The target is the THUMP domain of ribosomal RNA large subunit methyltransferase K/L from Acinetobacter baylyi. The site is a largely helical, acidic surface with hydrophobic side chains among the charges, flanked by a strand.

Target sequence: QAYRVCMWSRLASRVLKPIHTFELERTHDARDVAEELYEGALSFDWSLIFAPQSTFAIRLHVEREIKVNSQFATLRVKDGVVDSFMEAVGRRPSIDTKQPEITLFVLAGKTEHTYCLDL

The binder is a 120-residue nanobody, starting from: QVQLQESGGGLVQAGGSLRLSCAASGSISNIIKMGWYRQAPGKQRELVAAIFSSGTKRYANSVKGRFTISRDNAANTVYLQMNSLKPEDTAVYYCNVGIRESGGGYERYWGQGTQVTVSS

Co-folded model of the target and the binder:
């Protein structure tokens, strides 16, 4: 299933394919959103989606009510993807923030995090 | 260097229950994740359940509501309670541990596997 996202500031449409949804457990404690994102990314085998010789980048969107340092959270998503590759195949893809072959668009939410492939 | 010891597999009739155990020993600081994978003949290994250092648990959709993962942190032991077993749960089950090594890398370790056979 693909989602179309219109980015008016860029005057372009994006087509996002949801790959993995990480549902959050209820808790009374303060959230550690960056760690949630890491665990969510690690919980899916990304080697099923792209090859470890590919380059990739993370684009993170955080819902309005969520408190997190976006730069740190983006790095934690990257770490989770890398660790998922290491677990699955023992090799990792490289980051390329300028011209990635693969872009993962991540929606950090109140009740779940959604990891999408940017088509 | 980490050693994993699985136990608890066996033969059981459909609808029955088994409890798997996996104890980790050796150089086991900074465990990120402990879990269970399974592999049936002719199939790829698939994740069954994982428990993260945060206490967060994850399950394959095919086992939700039937399997429960838990951990004894003092013993570095992970358990998988498997209820309402079906013939399609028949597989070799492997314990898996992911560790953050001192250099910051992710290291994975696998047990030898324990057979679970569910007869109809």
């Amino acid at each position: 299933q693909a989602y179309r996202v219109c980015m008016w500031s860029r005057l372009a449409s994006r087509v996002l394919k949801p790959i993995h949804t990480f549902e959050l457990e209820r808790t009374h404690d303060a959230r550690d959103v960056a760690e949630e994102l890491y665990e969510g990314a690690l919980s899916f085998d990304w080697s099923l989606i792209f090859a470890p010789q590919s380059t990739f980048a993370i684009r993170l969107h955080v819902e309005r009510e969520i408190k997190v340092n976006s730069q740190f959270a983006t790095l934690r998503v990257k770490d989770g993807v890398v660790d998922s590759f290491m677990e699955a195949v023992g090799r990792r893809p490289s980051i390329d923030t300028k011209q990635p072959e693969i872009t993962l668009f991540v929606l950090a939410g109140k009740t779940e995090h959604t990891y999408c492939l940017d088509l | 260097q980490v050693q994993l010891q699985e136990s608890g597999g066996g033969l059981v009739q459909a609808g029955g229950s088994l409890r798997l155990s996996c104890a980790a020993s050796g150089s086991i600081s900074n465990i990120i994740k402990m879990g269970w994978y399974r592999q049936a003949p002719g199939k790829q290994r698939e994740l069954v359940a994982a428990i993260f250092s945060s206490g967060t648990k994850r399950y394959a959709n095919s086992v939700k509501g039937r399997f429960t993962i838990s951990r004894d942190n003092a013993a570095n032991t992970v358990y998988l309670q498997m209820n309402s077993l079906k013939p399609e749960d028949t597989a070799v089950y492997y314990c898996n541990v992911g560790i953050r090594e001192s250099g910051g890398g992710y290291e994975r370790y696998w047990g030898q596997g324990t057979q679970v056979t569910v007869s109809s």

Residues are numbered sequentially along each chain, with no antibody numbering scheme. All structures here are computed, and every verdict on binding is a prediction drawn from a modeled interface, not a measurement.

At the outset, the nanobody's CDR2 lies against the target's Phe22, Glu39, Leu42 and Ser43, while CDR3 reaches Tyr38 and the helix running from Asp83 to Ala88. Each mutant is compared with the parent sequence, meaning the best design so far.

## Mutant 1: p.Arg108Lys

The p.Arg108Lys variant should bind the target far less tightly than the parent sequence. In CDR3, Arg108 rests against the target's Glu87 and hydrogen-bonds to the backbone of Glu87 and Ala88. Lysine still touches Glu87 but loses those bonds, and some contacts elsewhere slip. Positive charge alone seems insufficient without arginine's broad guanidinium group.

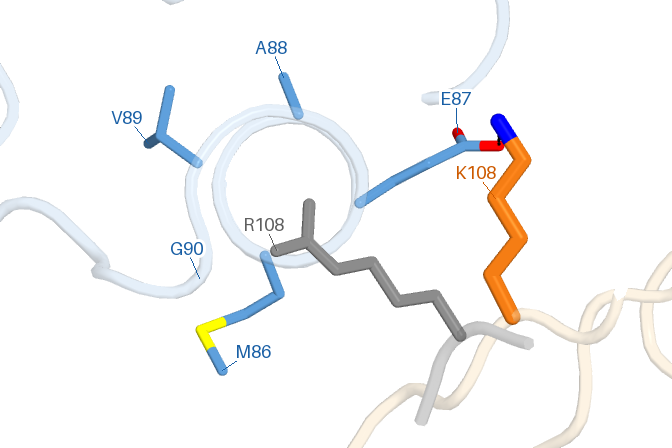
Close-up of p.Arg108Lys near the target's Glu87 and Ala88, with the old side chain gray, the new one orange and target residues blue. The close-ups each come from a single predicted structure, whose polar contacts are dashed; the text counts only contacts that most of the models share.

## Mutant 2: p.Tyr106Lys

The predicted effect of p.Tyr106Lys on affinity is strongly detrimental. Tyr106, in CDR3, nestles among the target's Leu42, Asp83, Met86 and Glu87 and hydrogen-bonds to Glu87. With lysine, no reliable complex emerges. Its charge suits the nearby acids, but a slim chain probably cannot replace the ring's surface.

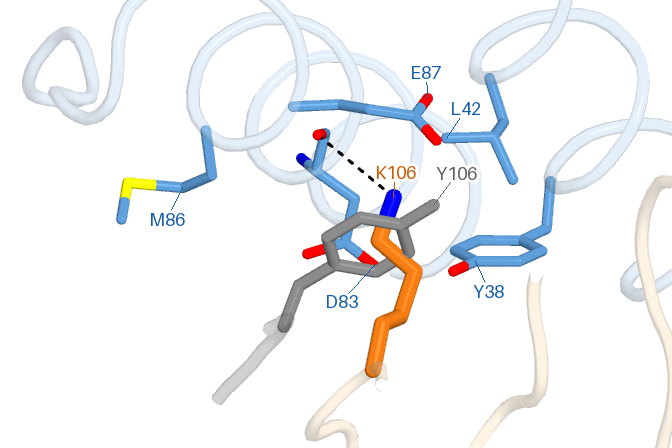
The p.Tyr106Lys mutation beside the target's Leu42, Asp83, Met86 and Glu87.

## Mutant 3: p.Thr56Arg

When p.Thr56Arg is introduced into the parent sequence, predicted binding improves. Threonine in this CDR2 position hydrogen-bonds to the target's Glu39. Arginine makes a salt bridge there instead and also reaches Phe22 and Glu36, so a long, positive side chain appears to suit this acidic patch. Elsewhere, the binder's Lys33 gains contact with Leu42, while its Arg58 loses a hydrogen bond to the Glu23 backbone. The mutation is carried forward.

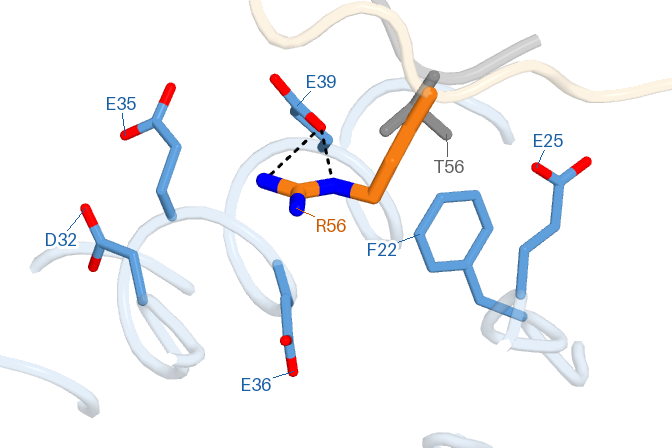
The p.Thr56Arg mutation with the target's Phe22, Glu36 and Glu39.

## Mutant 4: p.Ser54Asn

With p.Ser54Asn, modeled binding worsens sharply. Ser54, in CDR2, hydrogen-bonds to the target's Glu39. Asparagine instead meets Phe22 and the Glu23 backbone as the nanobody shifts position. The binder's Ser53 picks up hydrogen bonds to Glu39, but Arg56 loses its salt bridge to that residue, which may account for part of the cost.

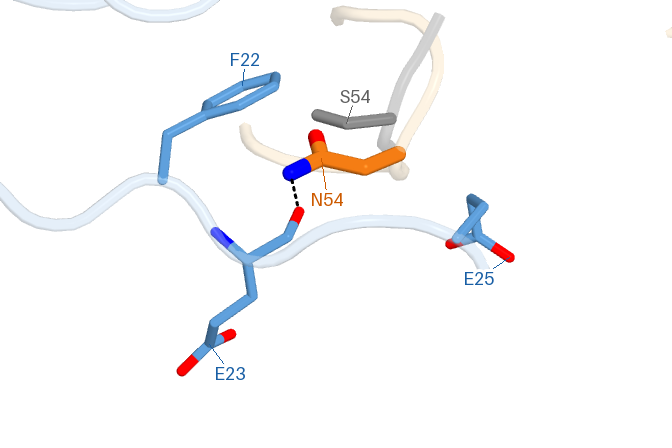
The p.Ser54Asn mutation near the target's Phe22, Glu23 and Glu25, with the old binder overlaid on the new pose.

## Mutant 5: p.Lys33Arg

The grip of the p.Lys33Arg variant on the target is expected to loosen greatly. Lys33, in CDR1, lies against the target's Leu42 and forms a salt bridge with Glu87. Arginine preserves the charge, yet the model finds no convincing placement for the nanobody. The bulkier tip may fit poorly here.

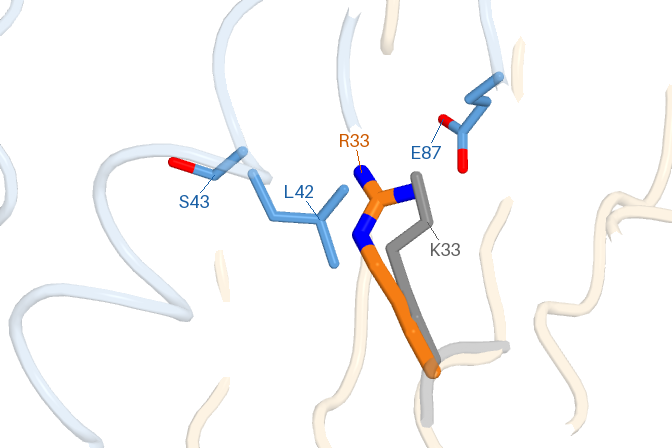
The p.Lys33Arg variant overlaid on the parent's pose, with the target's Leu42, Ser43 and Glu87.

## Mutant 6: p.Ser54Tyr

Following p.Ser54Tyr, the complex is predicted to be less stable. Where serine bonds to the target's Glu39, tyrosine spreads across His28, Asp32, Glu35, Glu36 and Glu39, and its backbone bonds to Glu25 and Glu39. However, the nanobody moves, separating its Phe52 from Leu42 and its Arg56 from Phe22 and Glu36. The added contacts apparently do not repay that disturbance.

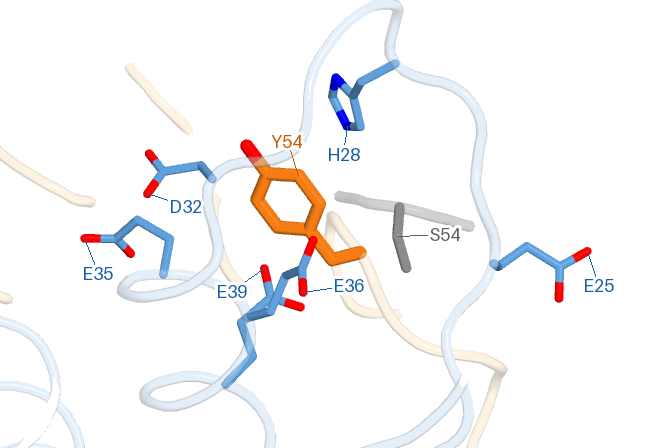
The p.Ser54Tyr mutation among the target's Glu25, His28, Asp32, Glu35, Glu36 and Glu39, with the old binder overlaid on the new pose.

## Mutant 7: p.Arg58Glu

The p.Arg58Glu variant should bind much more weakly than the parent sequence. Arg58, in CDR2, lies across the target's His20, Phe22 and Ser43. Glutamate leaves the binding arrangement uncertain. It offers less surface and brings negative charge toward an acidic target, and either could contribute.

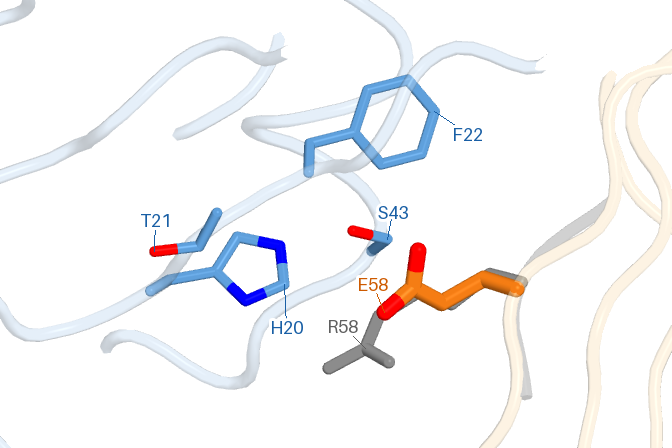
The p.Arg58Glu mutation beside the target's His20, Phe22 and Ser43.

## Mutant 8: p.Tyr106Phe

The computed effect of p.Tyr106Phe on affinity is severely detrimental. Phenylalanine retains the ring that sits among the target's Leu42, Asp83, Met86 and Glu87, but lacks the hydroxyl for bonding to Glu87. No dependable complex is modeled. That bond may matter in this parent, although without a trustworthy structure the explanation is tentative.

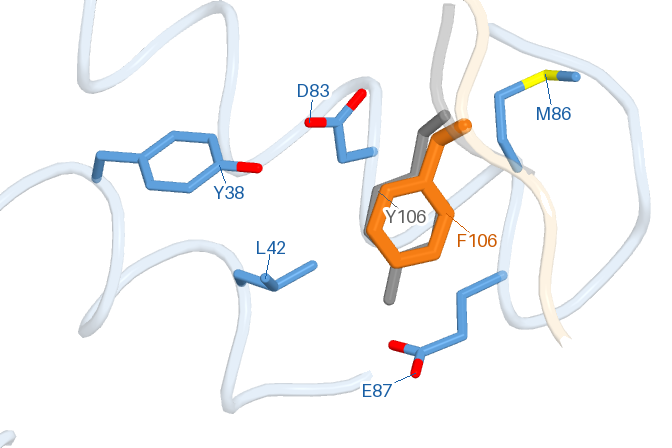
The p.Tyr106Phe mutation with the target's Tyr38, Leu42, Asp83, Met86 and Glu87.

## Mutant 9: p.Ser54His

When p.Ser54His is introduced, predicted binding declines steeply. An imidazole ring replaces the small hydroxyl that bonds to the target's Glu39, and the model cannot settle on a docking. Histidine can form hydrogen bonds too, so size and geometry are the likelier problem.

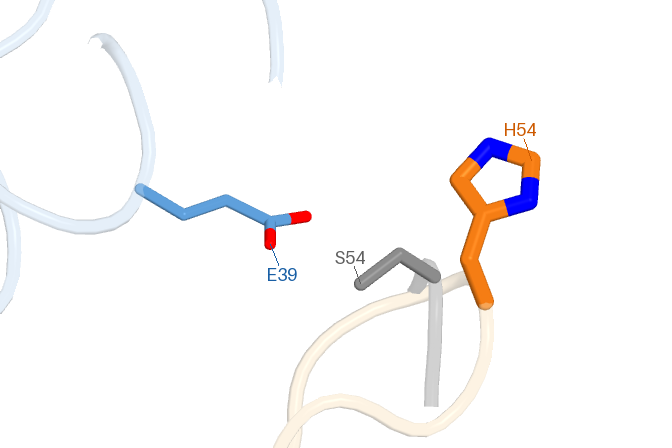
The p.Ser54His variant overlaid on the parent's pose, beside the target's Glu39.

## Mutant 10: p.Tyr106Gln

For p.Tyr106Gln, the prediction is that binding worsens greatly. Glutamine could in principle hydrogen-bond to the target's Glu87 as tyrosine does, but no credible complex results. It likely provides too little nonpolar surface for Leu42 and Met86.

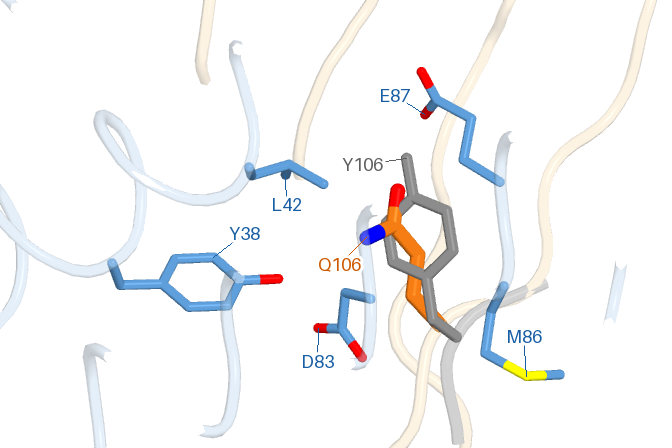
The p.Tyr106Gln variant overlaid on the parent's pose, near the target's Leu42, Met86 and Glu87.

## Mutant 11: p.Tyr106Asn

The modeled grip of the p.Tyr106Asn variant loosens drastically, and the nanobody's position is again unresolved. Asparagine is shorter still than glutamine, and probably leaves much of the space between the target's Leu42, Met86 and Glu87 empty where tyrosine fills it.

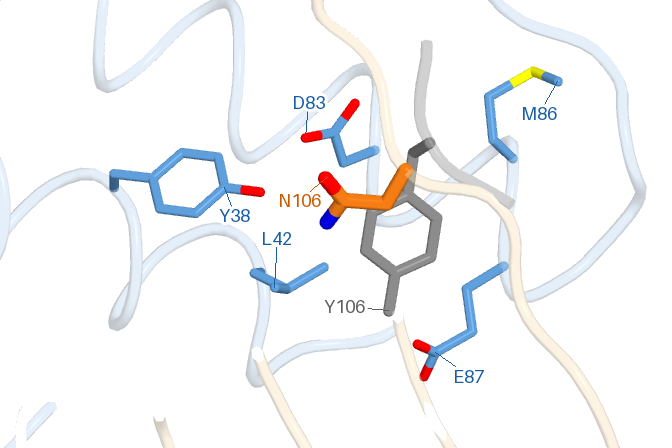
The p.Tyr106Asn variant overlaid on the parent's pose, with the target's Leu42, Asp83, Met86 and Glu87.

## Mutant 12: p.Phe52Arg

Following p.Phe52Arg, the complex is expected to be far less stable. In the parent sequence, this CDR2 ring contacts the target's Phe22, Glu39, Leu42 and Ser43. Arginine yields no well-defined complex. Even with Glu39 close by, the spot seems to favor a hydrophobic ring over a charge.

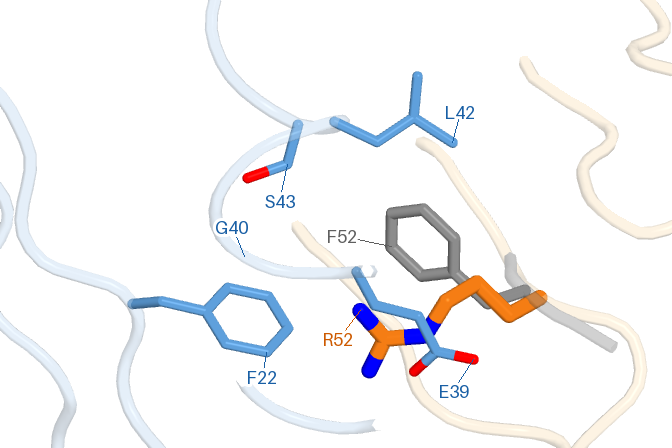
The p.Phe52Arg variant overlaid on the parent's pose, among the target's Phe22, Glu39, Leu42 and Ser43.

## Mutant 13: p.Phe52Ile

The p.Phe52Ile variant should hold the target far less tightly than the parent sequence. Isoleucine keeps the position hydrophobic, yet the docking is just as unresolved. A smaller, branched side chain probably cannot span the target's Phe22 and Leu42 as the flat ring does.

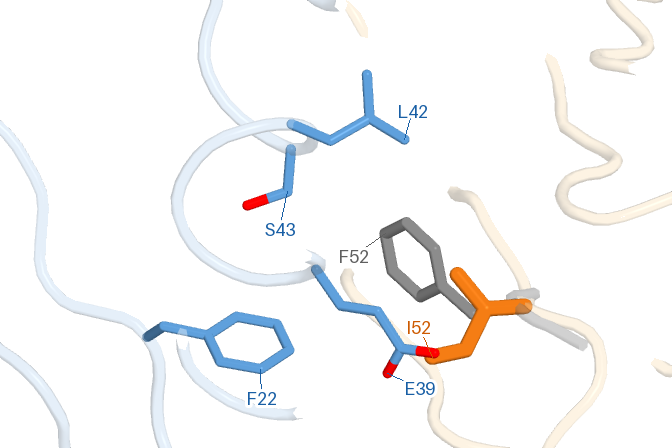
The p.Phe52Ile variant overlaid on the parent's pose, with the target's Phe22, Glu39, Leu42 and Ser43.

## Mutant 14: p.Asn96Tyr

Little or no effect on affinity is expected from p.Asn96Tyr. Asn96, at the base of CDR3, only grazes the target's Glu87, whereas tyrosine leans against it and adds a hydrogen bond. The binder's Lys33, Tyr37, Tyr106 and Arg108 already engage that glutamate, so another partner may add little. The parent keeps Asn96.

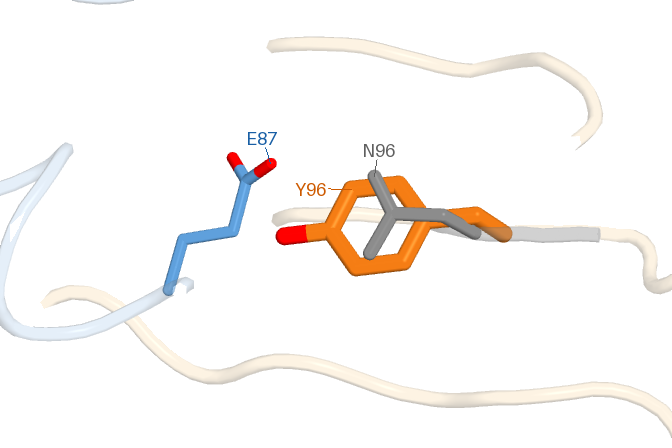
The p.Asn96Tyr mutation beside the target's Glu87.

## Mutant 15: p.Arg108Asp

When p.Arg108Asp is introduced, computed binding falls sharply, and no reliable arrangement is found. Aspartate cannot donate the hydrogen bonds that arginine makes to the backbone of the target's Glu87 and Ala88. Its negative charge probably also repels Glu87.

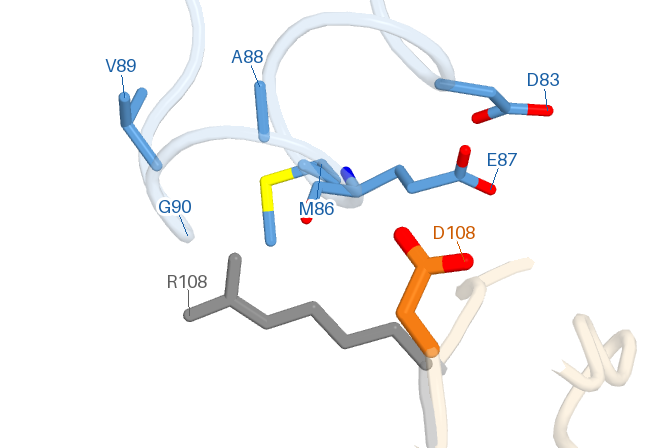
The p.Arg108Asp variant overlaid on the parent's pose, near the target's Asp83, Glu87 and Ala88.

## Mutant 16: p.Tyr106Lys with Arg56

Here p.Tyr106Lys is made in the parent carrying Arg56, and predicted binding again worsens greatly. Tyrosine's contacts with the target's Leu42, Asp83, Met86 and Glu87 give way to an uncertain model. The salt bridge gained in CDR2 apparently cannot make up for the missing ring.

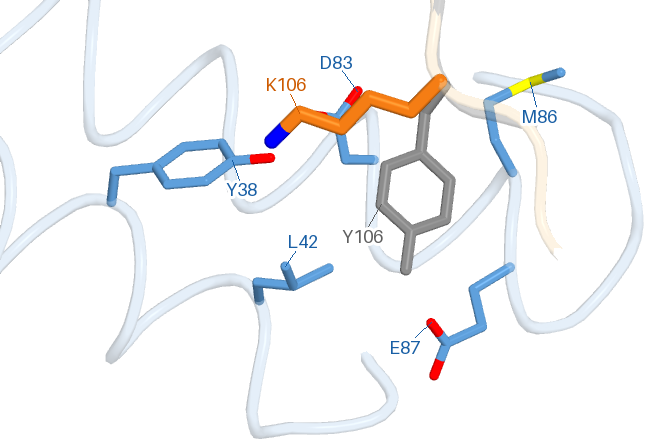
The p.Tyr106Lys variant overlaid on the parent's pose, with the target's Leu42, Asp83, Met86 and Glu87.

## Mutant 17: p.Arg58Tyr

The grip of the p.Arg58Tyr variant is predicted to tighten. Tyrosine touches the same target residues as arginine, His20, Phe22 and Ser43, but its rigid ring may fit those aromatic neighbors better. In the binder's framework, Tyr37 settles against Glu87 and Leu47 against Ser43, while in CDR2, Phe52 loses touch with Ser43 and Arg56 with Phe22. The mutation joins Arg56 in the parent sequence.

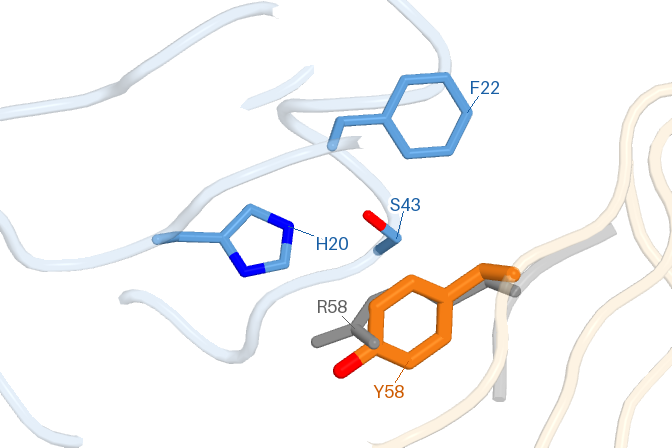
The p.Arg58Tyr mutation with the target's His20, Phe22 and Ser43.

## Mutant 18: p.Ser54Asn with Arg56 and Tyr58

Following p.Ser54Asn in this updated parent, the modeled complex is far less stable. This time, replacing the serine that bonds to the target's Glu39 leaves no convincing structure at all. Each larger residue tried here fares worse, suggesting that serine's compactness helps CDR2 sit in place.

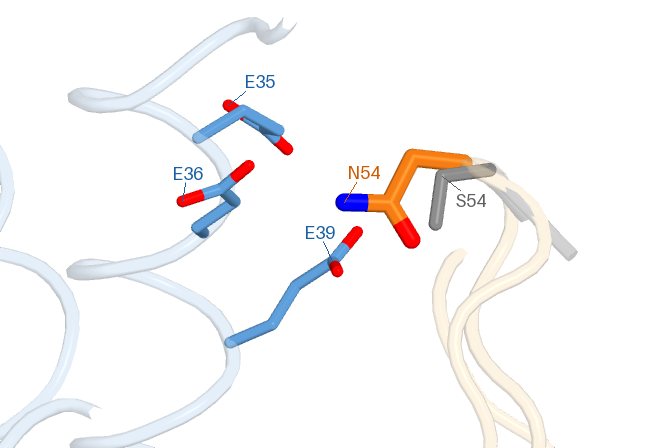
The p.Ser54Asn variant overlaid on the parent's pose, near the target's Glu35, Glu36 and Glu39.

## Mutant 19: p.Tyr106Phe with Arg56 and Tyr58

The p.Tyr106Phe variant should now bind about as well as the parent sequence. Phenylalanine keeps the contacts with the target's Leu42, Asp83, Met86 and Glu87, losing only the hydrogen bond to Glu87. The same mutation is very costly in mutant 8, whose parent differs only at position 58. Tyr58 may steady the interface enough to make the hydroxyl dispensable, though the contacts do not show how. The parent keeps Tyr106.

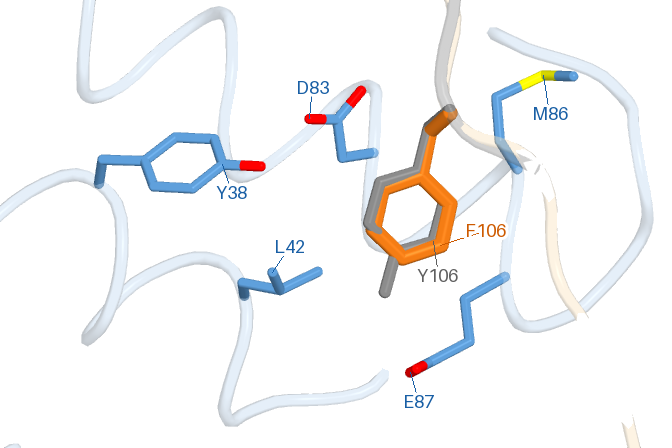
The p.Tyr106Phe mutation among the target's Tyr38, Leu42, Asp83, Met86 and Glu87.

## The resulting design

The best design combines p.Thr56Arg and p.Arg58Tyr. It is predicted to bind far better than the starting nanobody, and its interface is modeled with confidence.

Final sequence: QVQLQESGGGLVQAGGSLRLSCAASGSISNIIKMGWYRQAPGKQRELVAAIFSSGRKYYANSVKGRFTISRDNAANTVYLQMNSLKPEDTAVYYCNVGIRESGGGYERYWGQGTQVTVSS

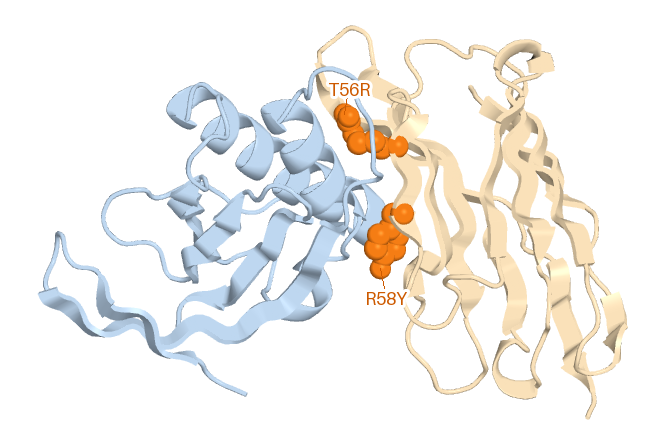
The whole final complex, with the target pale blue, the binder pale orange and the changed side chains, Arg56 and Tyr58, as orange spheres.

## What this target wants

The predictions favor aromatic rings on the target's less polar patches. The binder does best with phenylalanine at 52 against Phe22 and Leu42, tyrosine at 58 against His20 and Phe22, and a ring at 106 against Leu42 and Met86. Tyrosine is the safer choice at 106, since phenylalanine matches it only with Tyr58 present.

Around those rings, the models favor particular polar side chains. The target's Glu39 pairs with the binder's Arg56 and a small serine at 54. Its Glu87 pairs with Lys33, while Arg108 bonds to the backbone of Glu87 and Ala88. The binder's Tyr37 also bonds to Glu87, and its Arg100 to Tyr38 and Asp83, though neither position is tested.

The predictions argue against acidic residues at binder positions 58 and 108, nonaromatic ones at 52 and 106, and added bulk at 54. Even exchanging lysine and arginine at 33 or 108 is costly. On this acidic surface, positive charge appears to help only where the side chain's shape also fits.